Researcher: The target is a TIGR03086 family metal-binding protein from Pseudonocardia: MFERRLVAVSGPQWGWPTPCEGWTVADLVGHVVTGNQMAIELLDGLRSPVPGAAAVDTASMRQLEAWFVETCRVQDEVFTATSSEASVAHPAGRITAREFAIYRSADIVVHAWDLARAIGAADTIGSELVEQVLAPYVEWVQTLDAADVFASALPNVSGESRQDELLRQLGRDSAP

The starting design is a 69-residue minibinder: MTLEEFEKEIEKAIKENDVSKVKEVMKEIGNLLVILQTILEAMRKYKGSEKEKIVEKIYNIFYFEFMLP

Predicted starting complex, target first:
């Protein structure tokens, strides 16, 4: 989903705004690559598909796309190699590797929606992903909000789809 | 802000044990992947030292400011 949208991004679109306030398309893609790299480090600190800061600082948008592909591949490998019940010392609290895989997938799915909105592409998330990935992610985020973090949620609207309901809980207004 | 300037500000925060400007400096450089890789380099540099905890604090500031949904 995300990669298909990413391939469609033209040169001028990299500077376009996204639903994430203050983020361009380039910033959004950078965020996803950063999240992938953090997950790899948390699960297997011996792997670093992204090179050091100096190389990143001078990277082109094409290099950023390549790192998205590579970090996705390596992230899948390290999750596959990690017991689903393993404890992960996530900054927001200890979770299982199974839970972490769901939350990483959800972050990527939400940002695929953000990218689709930014470039005018189709923004429908499949119902299986909505229920199996997005819904548990929203629930987890709401437990963090018990620590006064979830100020960005939007009120639900009568008659909205399940996807729109969950996206509003993450502060996304899905109206055209 | 240049990478060199950012690296100096992070090193200063570590040496002075003072994270008060870290969030602002991170916002100024703006490139999240540059920020992450700089922090990971610092984590490796200060592993096992008395500065390890301040570097971990910088990592947590980065996560909660920029990576949390």
């Amino acid at each position: 989903m995300f990669e298909r949208r990413l391939v469609a991004v033209s040169g001028p679109q990299w500077g376009w705004p996204t639903p994430c306030e203050g983020w361009t398309v380039a910033d959004l893609v950078g965020h996803v690559v950063t999240g992938n790299q953090m997950a790899i480090e948390l699960l297997d600190g011996l792997r670093s598909p992204v090179p050091g800061a100096a190389a990143v600082d001078t990277a082109s948008m094409r290099q950023l796309e390549a790192w998205f592909v590579e970090t996705c591949r390596v992230q899948d490998e390290v999750f596959t190699a990690t017991s689903s019940e393993a404890s992960v010392a996530h900054p927001a609290g200890r979770i299982t590797a199974r839970e972490f895989a769901i939350y990483r997938s959800a972050d990527i799915v939400v940002h695929a929606w953000d990218l689709a909105r930014a470039i005018g592409a189709a923004d429908t998330i499949g119902s299986e992903l909505v229920e199996q990935v997005l819904a548990p992610y929203v629930e987890w985020v709401q437990t963090l909000d018990a620590a006064d973090v979830f100020a960005s949620a939007l009120p639900n609207v009568s008659g909205e789809s399940r996807q729109d309901e969950l996206l509003r809980q993450l502060g996304r207004d899905s109206a055209p | 802000m240049t990478l060199e300037e950012f690296e100096k500000e992070i090193e200063k925060a570590i040496k002075e044990n003072d994270v008060s400007k870290v969030k602002e400096v991170m916002k100024e450089i703006g490139n999240l992947l540059v920020i992450l890789q700089t922090i990971l380099e610092a984590m490796r540099k200060y592993k096992g030292s008395e500065k390890e905890k301040i570097v971990e604090k910088i990592y947590n500031i980065f996560y909660f400011e920029f990576m949390l949904p």

What does the site look like?

Modeller: All structures and binding outcomes here are computed predictions, not measurements. The binder's third and fourth helices cover a target helix bearing H31, T34 and M38. Helices 1 and 3 meet the target stretch from V50 to D57, while helix 4 reaches the target's H90, P91 and A92 loop. Mutations always refer to the binder.

Researcher: The first trial is L33Y. In helix 3, the leucine sits among target V33, T34, V50, V56 and W67. What happens?

Modeller: The design is predicted to bind far worse, with no reliable placement on the target. Tyrosine may be too bulky for this mostly nonpolar pocket. The starting design remains the incumbent, the best so far.

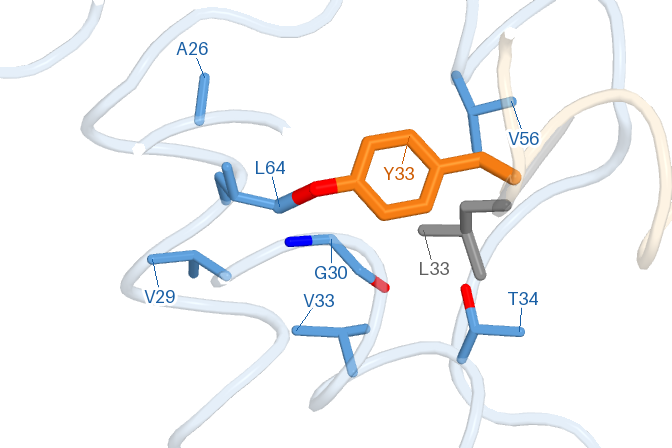
L33Y, with the old side chain gray, the new one orange, and target residues including V33, T34 and V56 blue. Here and below, any dashes link polar atoms that lie close in one sampled model; the text goes by what most predictions agree on, which may be fewer bonds.

Researcher: What about N31L/Y63I? Binder N31, in a loop, grazes target V56. Binder Y63, in helix 4, contacts target M38 and P91 and hydrogen-bonds to H90.

Modeller: The calculation strongly disfavors the pair and finds no dependable binding arrangement. Losing the tyrosine's ring and hydroxyl is a plausible cause, but N31L could contribute.

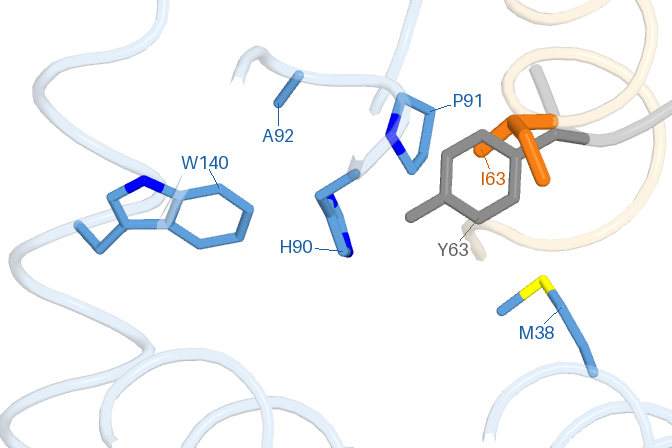
Y63I beside target M38, H90 and P91.

Researcher: And L3F/P69R? The helix 1 leucine touches target A53, A54 and D57, and the terminal proline rests on target V141.

Modeller: The modelled interaction gets stronger, making this the incumbent. Binder F3 keeps the same partners, while R69 lies against target W23 and forms backbone hydrogen bonds with target E21 and H111. Binder R44 also gains a salt bridge to target E41, and binder L68 meets target V149. The added polar contacts may help, though neither mutation is isolated.

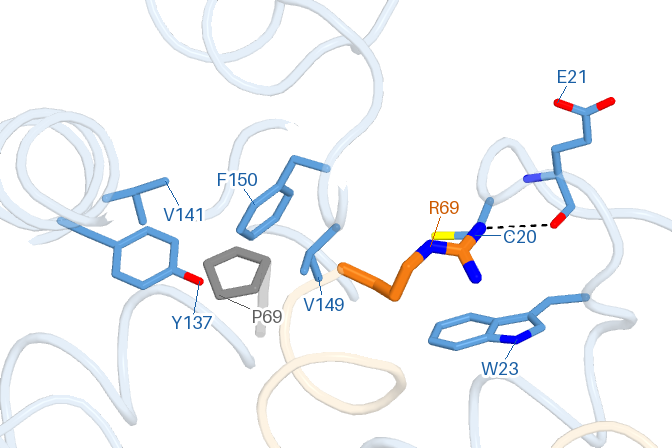
P69R with target E21, W23 and V141.

Researcher: R44E/F66Q changes that bridging arginine and a helix 4 phenylalanine that skims target W23 and H31. How does it fare?

Modeller: Predicted binding is about the same, so the incumbent stays. The salt bridge disappears and binder Q66 remains peripheral. The bridge seems dispensable, although a new hydrogen bond between binder Q37 and target Q37 might compensate.

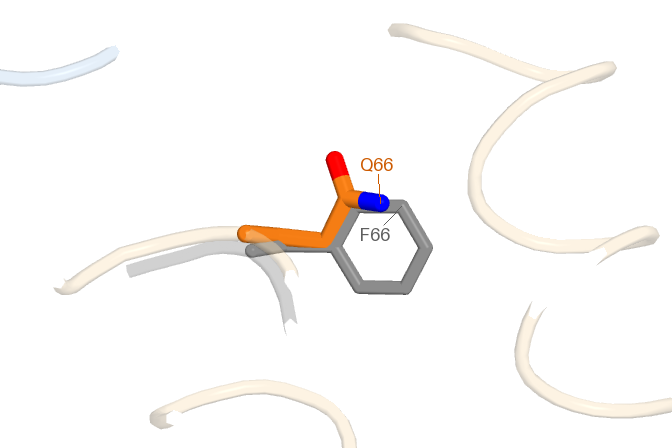
F66Q, with no target residue near enough to draw.

Researcher: Next is Q37W/Y63L. Binder Q37, in helix 3, hydrogen-bonds to the target backbone at V50 and P51, and binder Y63 contacts target M38, H90 and P91.

Modeller: This is predicted to destabilize the complex greatly, leaving no trustworthy pose. Tryptophan cannot reproduce the amide's hydrogen bonding, and leucine lacks tyrosine's reach. Either change could be responsible.

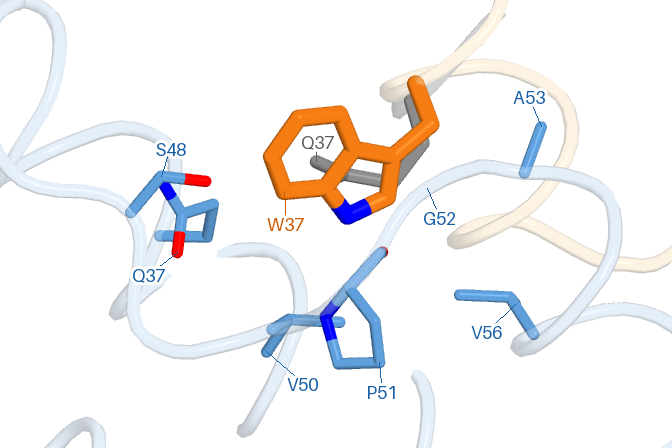
Q37W near target V50, P51 and A53.

Researcher: What does F3Y do, where the phenylalanine lies against target A53, A54 and D57?

Modeller: It makes little difference to the calculation, and binder F3 is kept. Tyrosine touches the same residues, so its hydroxyl appears tolerated without adding anything.

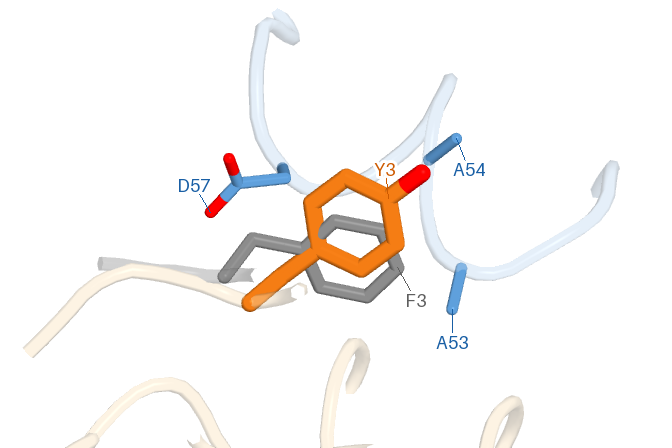
F3Y against target A53, A54 and D57.

Researcher: And F3K, on that same patch?

Modeller: The modelled interaction gets much weaker. Lysine keeps those neighbors but forms no salt bridge with target D57. Binder L33 also loses its contact with target V50 and its backbone hydrogen bond to target T34. Despite the nearby acid, this alanine-rich patch probably prefers a large, uncharged side chain.

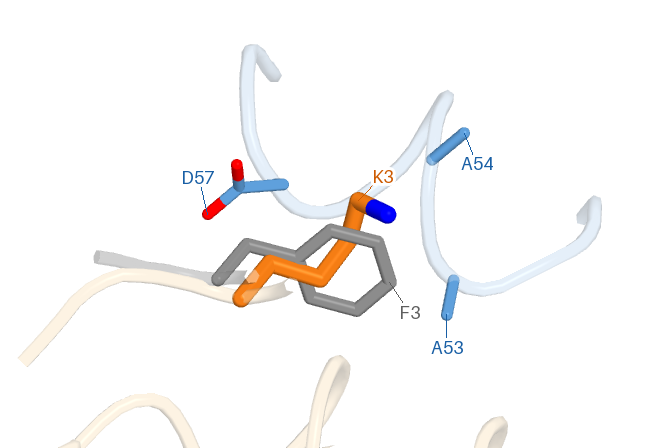
F3K against target A53, A54 and D57.

Researcher: L32H replaces a helix 3 leucine touching target W23, H31 and T34. What follows?

Modeller: It is predicted to bind better and joins the incumbent. The histidine still rests on target W23 and T34 and now hydrogen-bonds to target H31. A ring that both packs and offers a polar partner likely suits this spot better than a hydrocarbon.

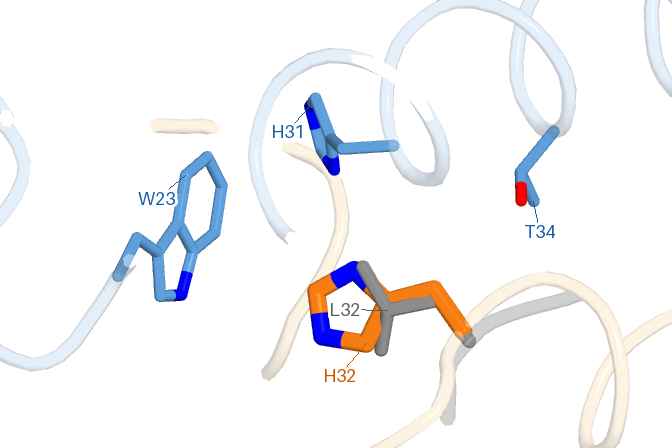
L32H among target W23, H31 and T34.

Researcher: How about K15Q/T38V? Binder K15, in helix 1, has no lasting target contact, and binder T38, in helix 3, only brushes target A53.

Modeller: The modelled interaction is essentially unchanged, and neither mutation is retained. Both new residues stay as uninvolved as the old ones, which probably explains it.

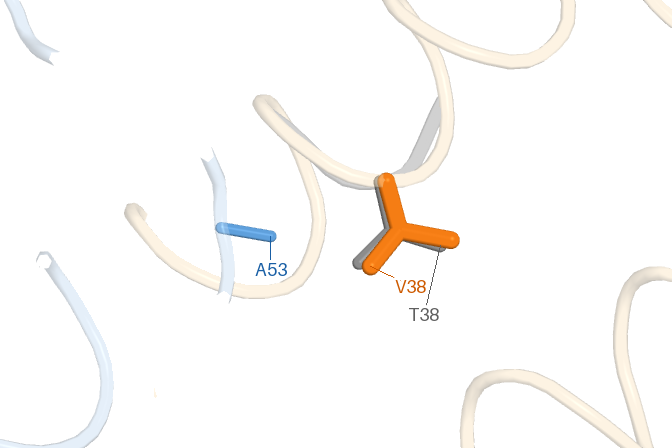
T38V next to target A53.

Researcher: Consider E41L/M67Y. Binder E41, in helix 3, hydrogen-bonds to the backbone of target A53. Binder M67, in helix 4, lies across target H31, T34 and M38.

Modeller: The pair is heavily disfavored by the calculation. Binder Y67 keeps those neighbors and adds a hydrogen bond to target R104, but binder L41 disengages and binder F62 loses target M38. The missing backbone bond or crowding by the rigid ring could outweigh the gain.

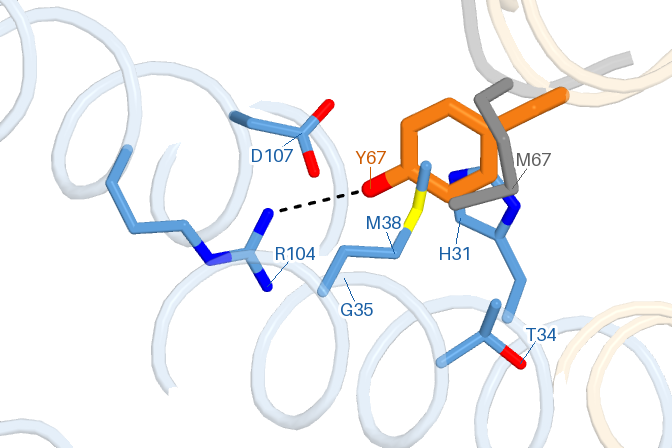
M67Y with target H31, T34, M38 and R104.

Researcher: L36S/E41F changes that glutamate again, plus a helix 3 leucine covering target T34, Q37 and M38. What is the result?

Modeller: Predicted binding falls sharply. Binder S36 reaches only target T34, binder F41 finds no stable partner, and binder Q37 loses its bonds to the target backbone. Reduced packing and lost hydrogen bonds probably both matter.

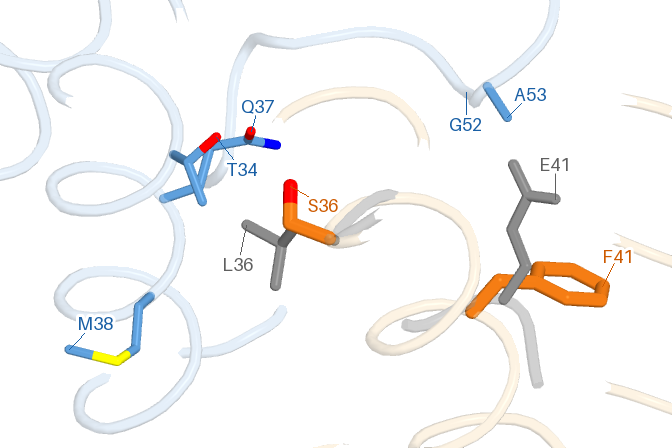
L36S/E41F with target T34, Q37, M38 and A53.

Researcher: And F62I/L68A? The helix 4 phenylalanine sits on target T34 and M38, while the tail leucine lightly touches target L144, A146 and V149.

Modeller: The complex is predicted to be much less stable. Binder A68 contacts target V149, but binder I62 loses steady contact and binder M67 comes away from target H31 and T34. The aromatic ring may support helix 4's seating, though the alanine's share is unknown.

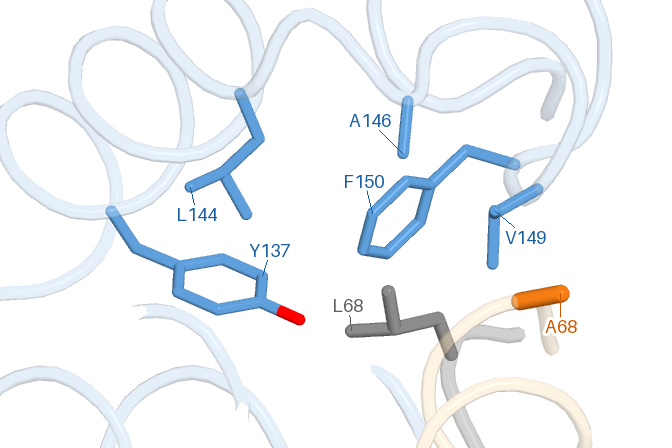
L68A near target L144, A146 and V149.

Researcher: L36R/L68F alters the leucine over target T34, Q37 and M38, along with that loosely engaged tail leucine. How does it compare?

Modeller: It is predicted to bind far worse than the incumbent. Binder R36 forms a salt bridge with target E41, and binder F68 nestles among target A92, W140, L144, V149 and F150. However, binder positions 36 and 62 both lose target M38. Covering that methionine may matter more than the added contacts.

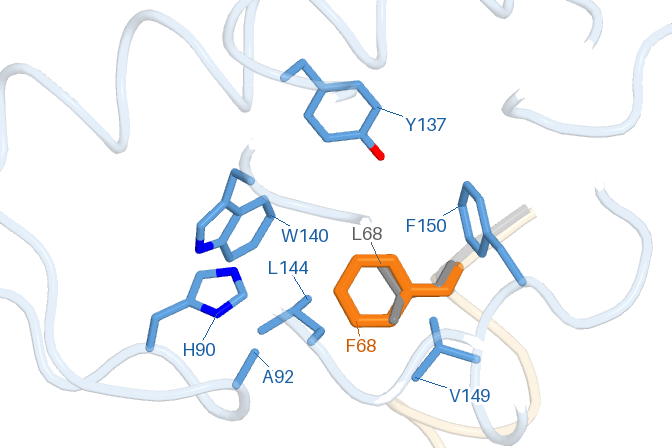
L68F among target A92, W140, L144, V149 and F150.

Researcher: What of Q37F/F64H? The glutamine bonds to the backbone of target V50 and P51, and the helix 4 phenylalanine touches target P91 and A92.

Modeller: The calculation disfavors this by a wide margin. Binder F37 lies along the same target loop without those hydrogen bonds, while binder H64 gains one to the backbone of target P91. Packing may be a poor substitute for the glutamine's bonds, but the histidine could also be costly.

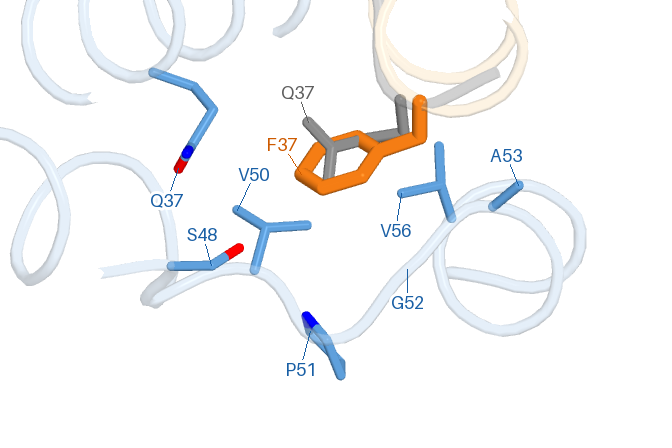
Q37F beside target V50, G52, A53 and V56.

Researcher: E41D/F62H changes the glutamate bonded to target A53 and the ring on target T34 and M38. What happens?

Modeller: The modelled interaction weakens greatly. Binder D41 preserves the backbone bond, whereas binder H62 hardly reaches target T34. That suggests lost nonpolar packing as the cause, without clearing the shorter acid.

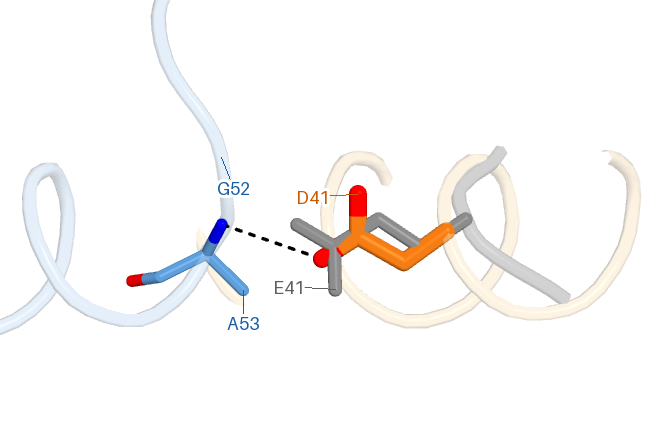
E41D near target G52 and A53.

Researcher: And V19T, in a binder loop with no persistent target contact?

Modeller: The calculation has no clear preference, so valine stays. Threonine is also away from the interface, presumably leaving it little to affect.

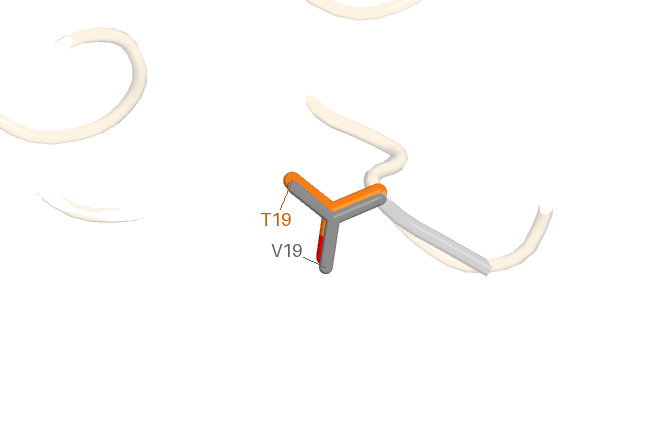
V19T, with no target residue within drawing range.

Researcher: L33M/R69Y changes the leucine in the pocket of target V33, V50, V56 and W67, and the arginine at target E21 and W23. How does that go?

Modeller: Much weaker binding is predicted. Binder M33 reaches target G30 and L64 but loses V50, and binder Q37 loses its bond to that valine. Binder Y69 leaves the arginine's partners for target Y137, V141, S152 and L170. A disturbed pocket or the relocated tail could explain it.

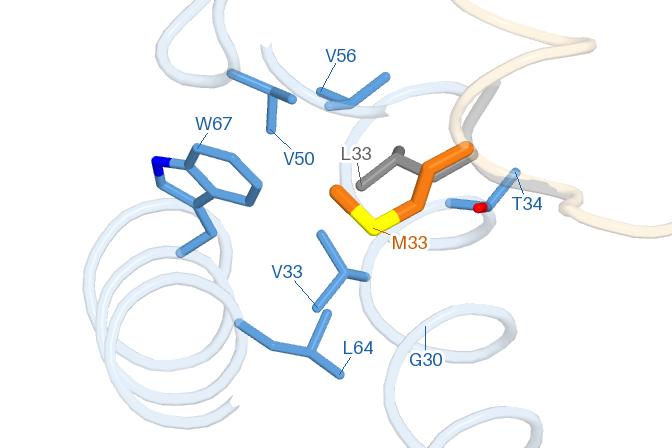
L33M among target V33, V50, V56, L64 and W67.

Researcher: What about N60K/F66V, both in helix 4? The asparagine just reaches target P91, and the phenylalanine skims target W23 and H31.

Modeller: The pair is predicted to stabilize the complex and is kept. Binder K60 rests on target P91, while binder V66 stays marginal. Binder F64 trades target P91 for L144, and binder H32 and Y63 gain packing against target H31 and A92, respectively. Helix 4 may settle more snugly, but the credit cannot be divided.

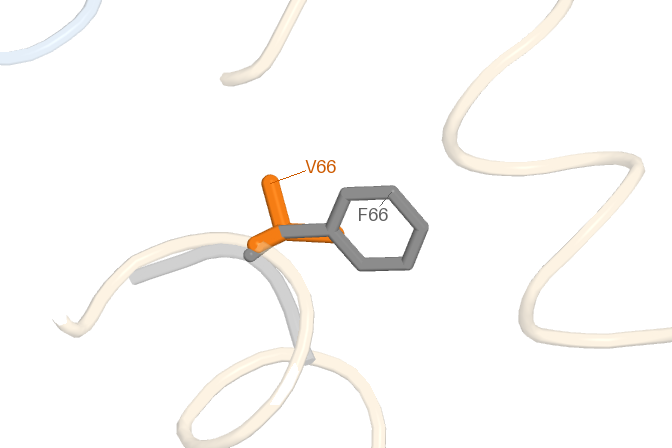
F66V, with no target residue close enough to show.

Researcher: Which design is best overall?

Modeller: The one carrying L3F/L32H/N60K/F66V/P69R, predicted to bind far better than the start, with a confidently modelled interface: MTFEEFEKEIEKAIKENDVSKVKEVMKEIGNHLVILQTILEAMRKYKGSEKEKIVEKIYKIFYFEVMLR

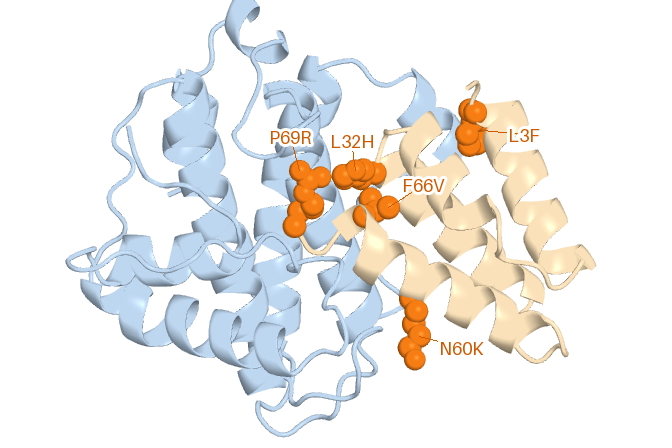
The final complex, with the target pale blue, the binder pale orange and side chains that differ from the start as orange spheres.

Researcher: So what does this target want from a binder?

Modeller: Single mutations give the clearest guidance. The predictions favor leucine at binder position 33 for the nonpolar pocket, histidine at 32 to pair with target H31, and phenylalanine or tyrosine at 3. They disfavor tyrosine at 33 and lysine at 3.

Paired mutations support more tentative advice. The predictions favor covering the target's T34 and M38 surface with binder L36, F62, Y63 and M67, and bonding to the target backbone from V50 to A53 through binder Q37 and E41. At the edges, binder K60 and R69 belong to favored pairs, while positions 15, 19, 38 and 44 appear tolerant. Avoid shrinking the central nonpolar residues, making them polar, or trading backbone hydrogen bonds for bulk: in these predictions, new contacts elsewhere do not rescue such designs.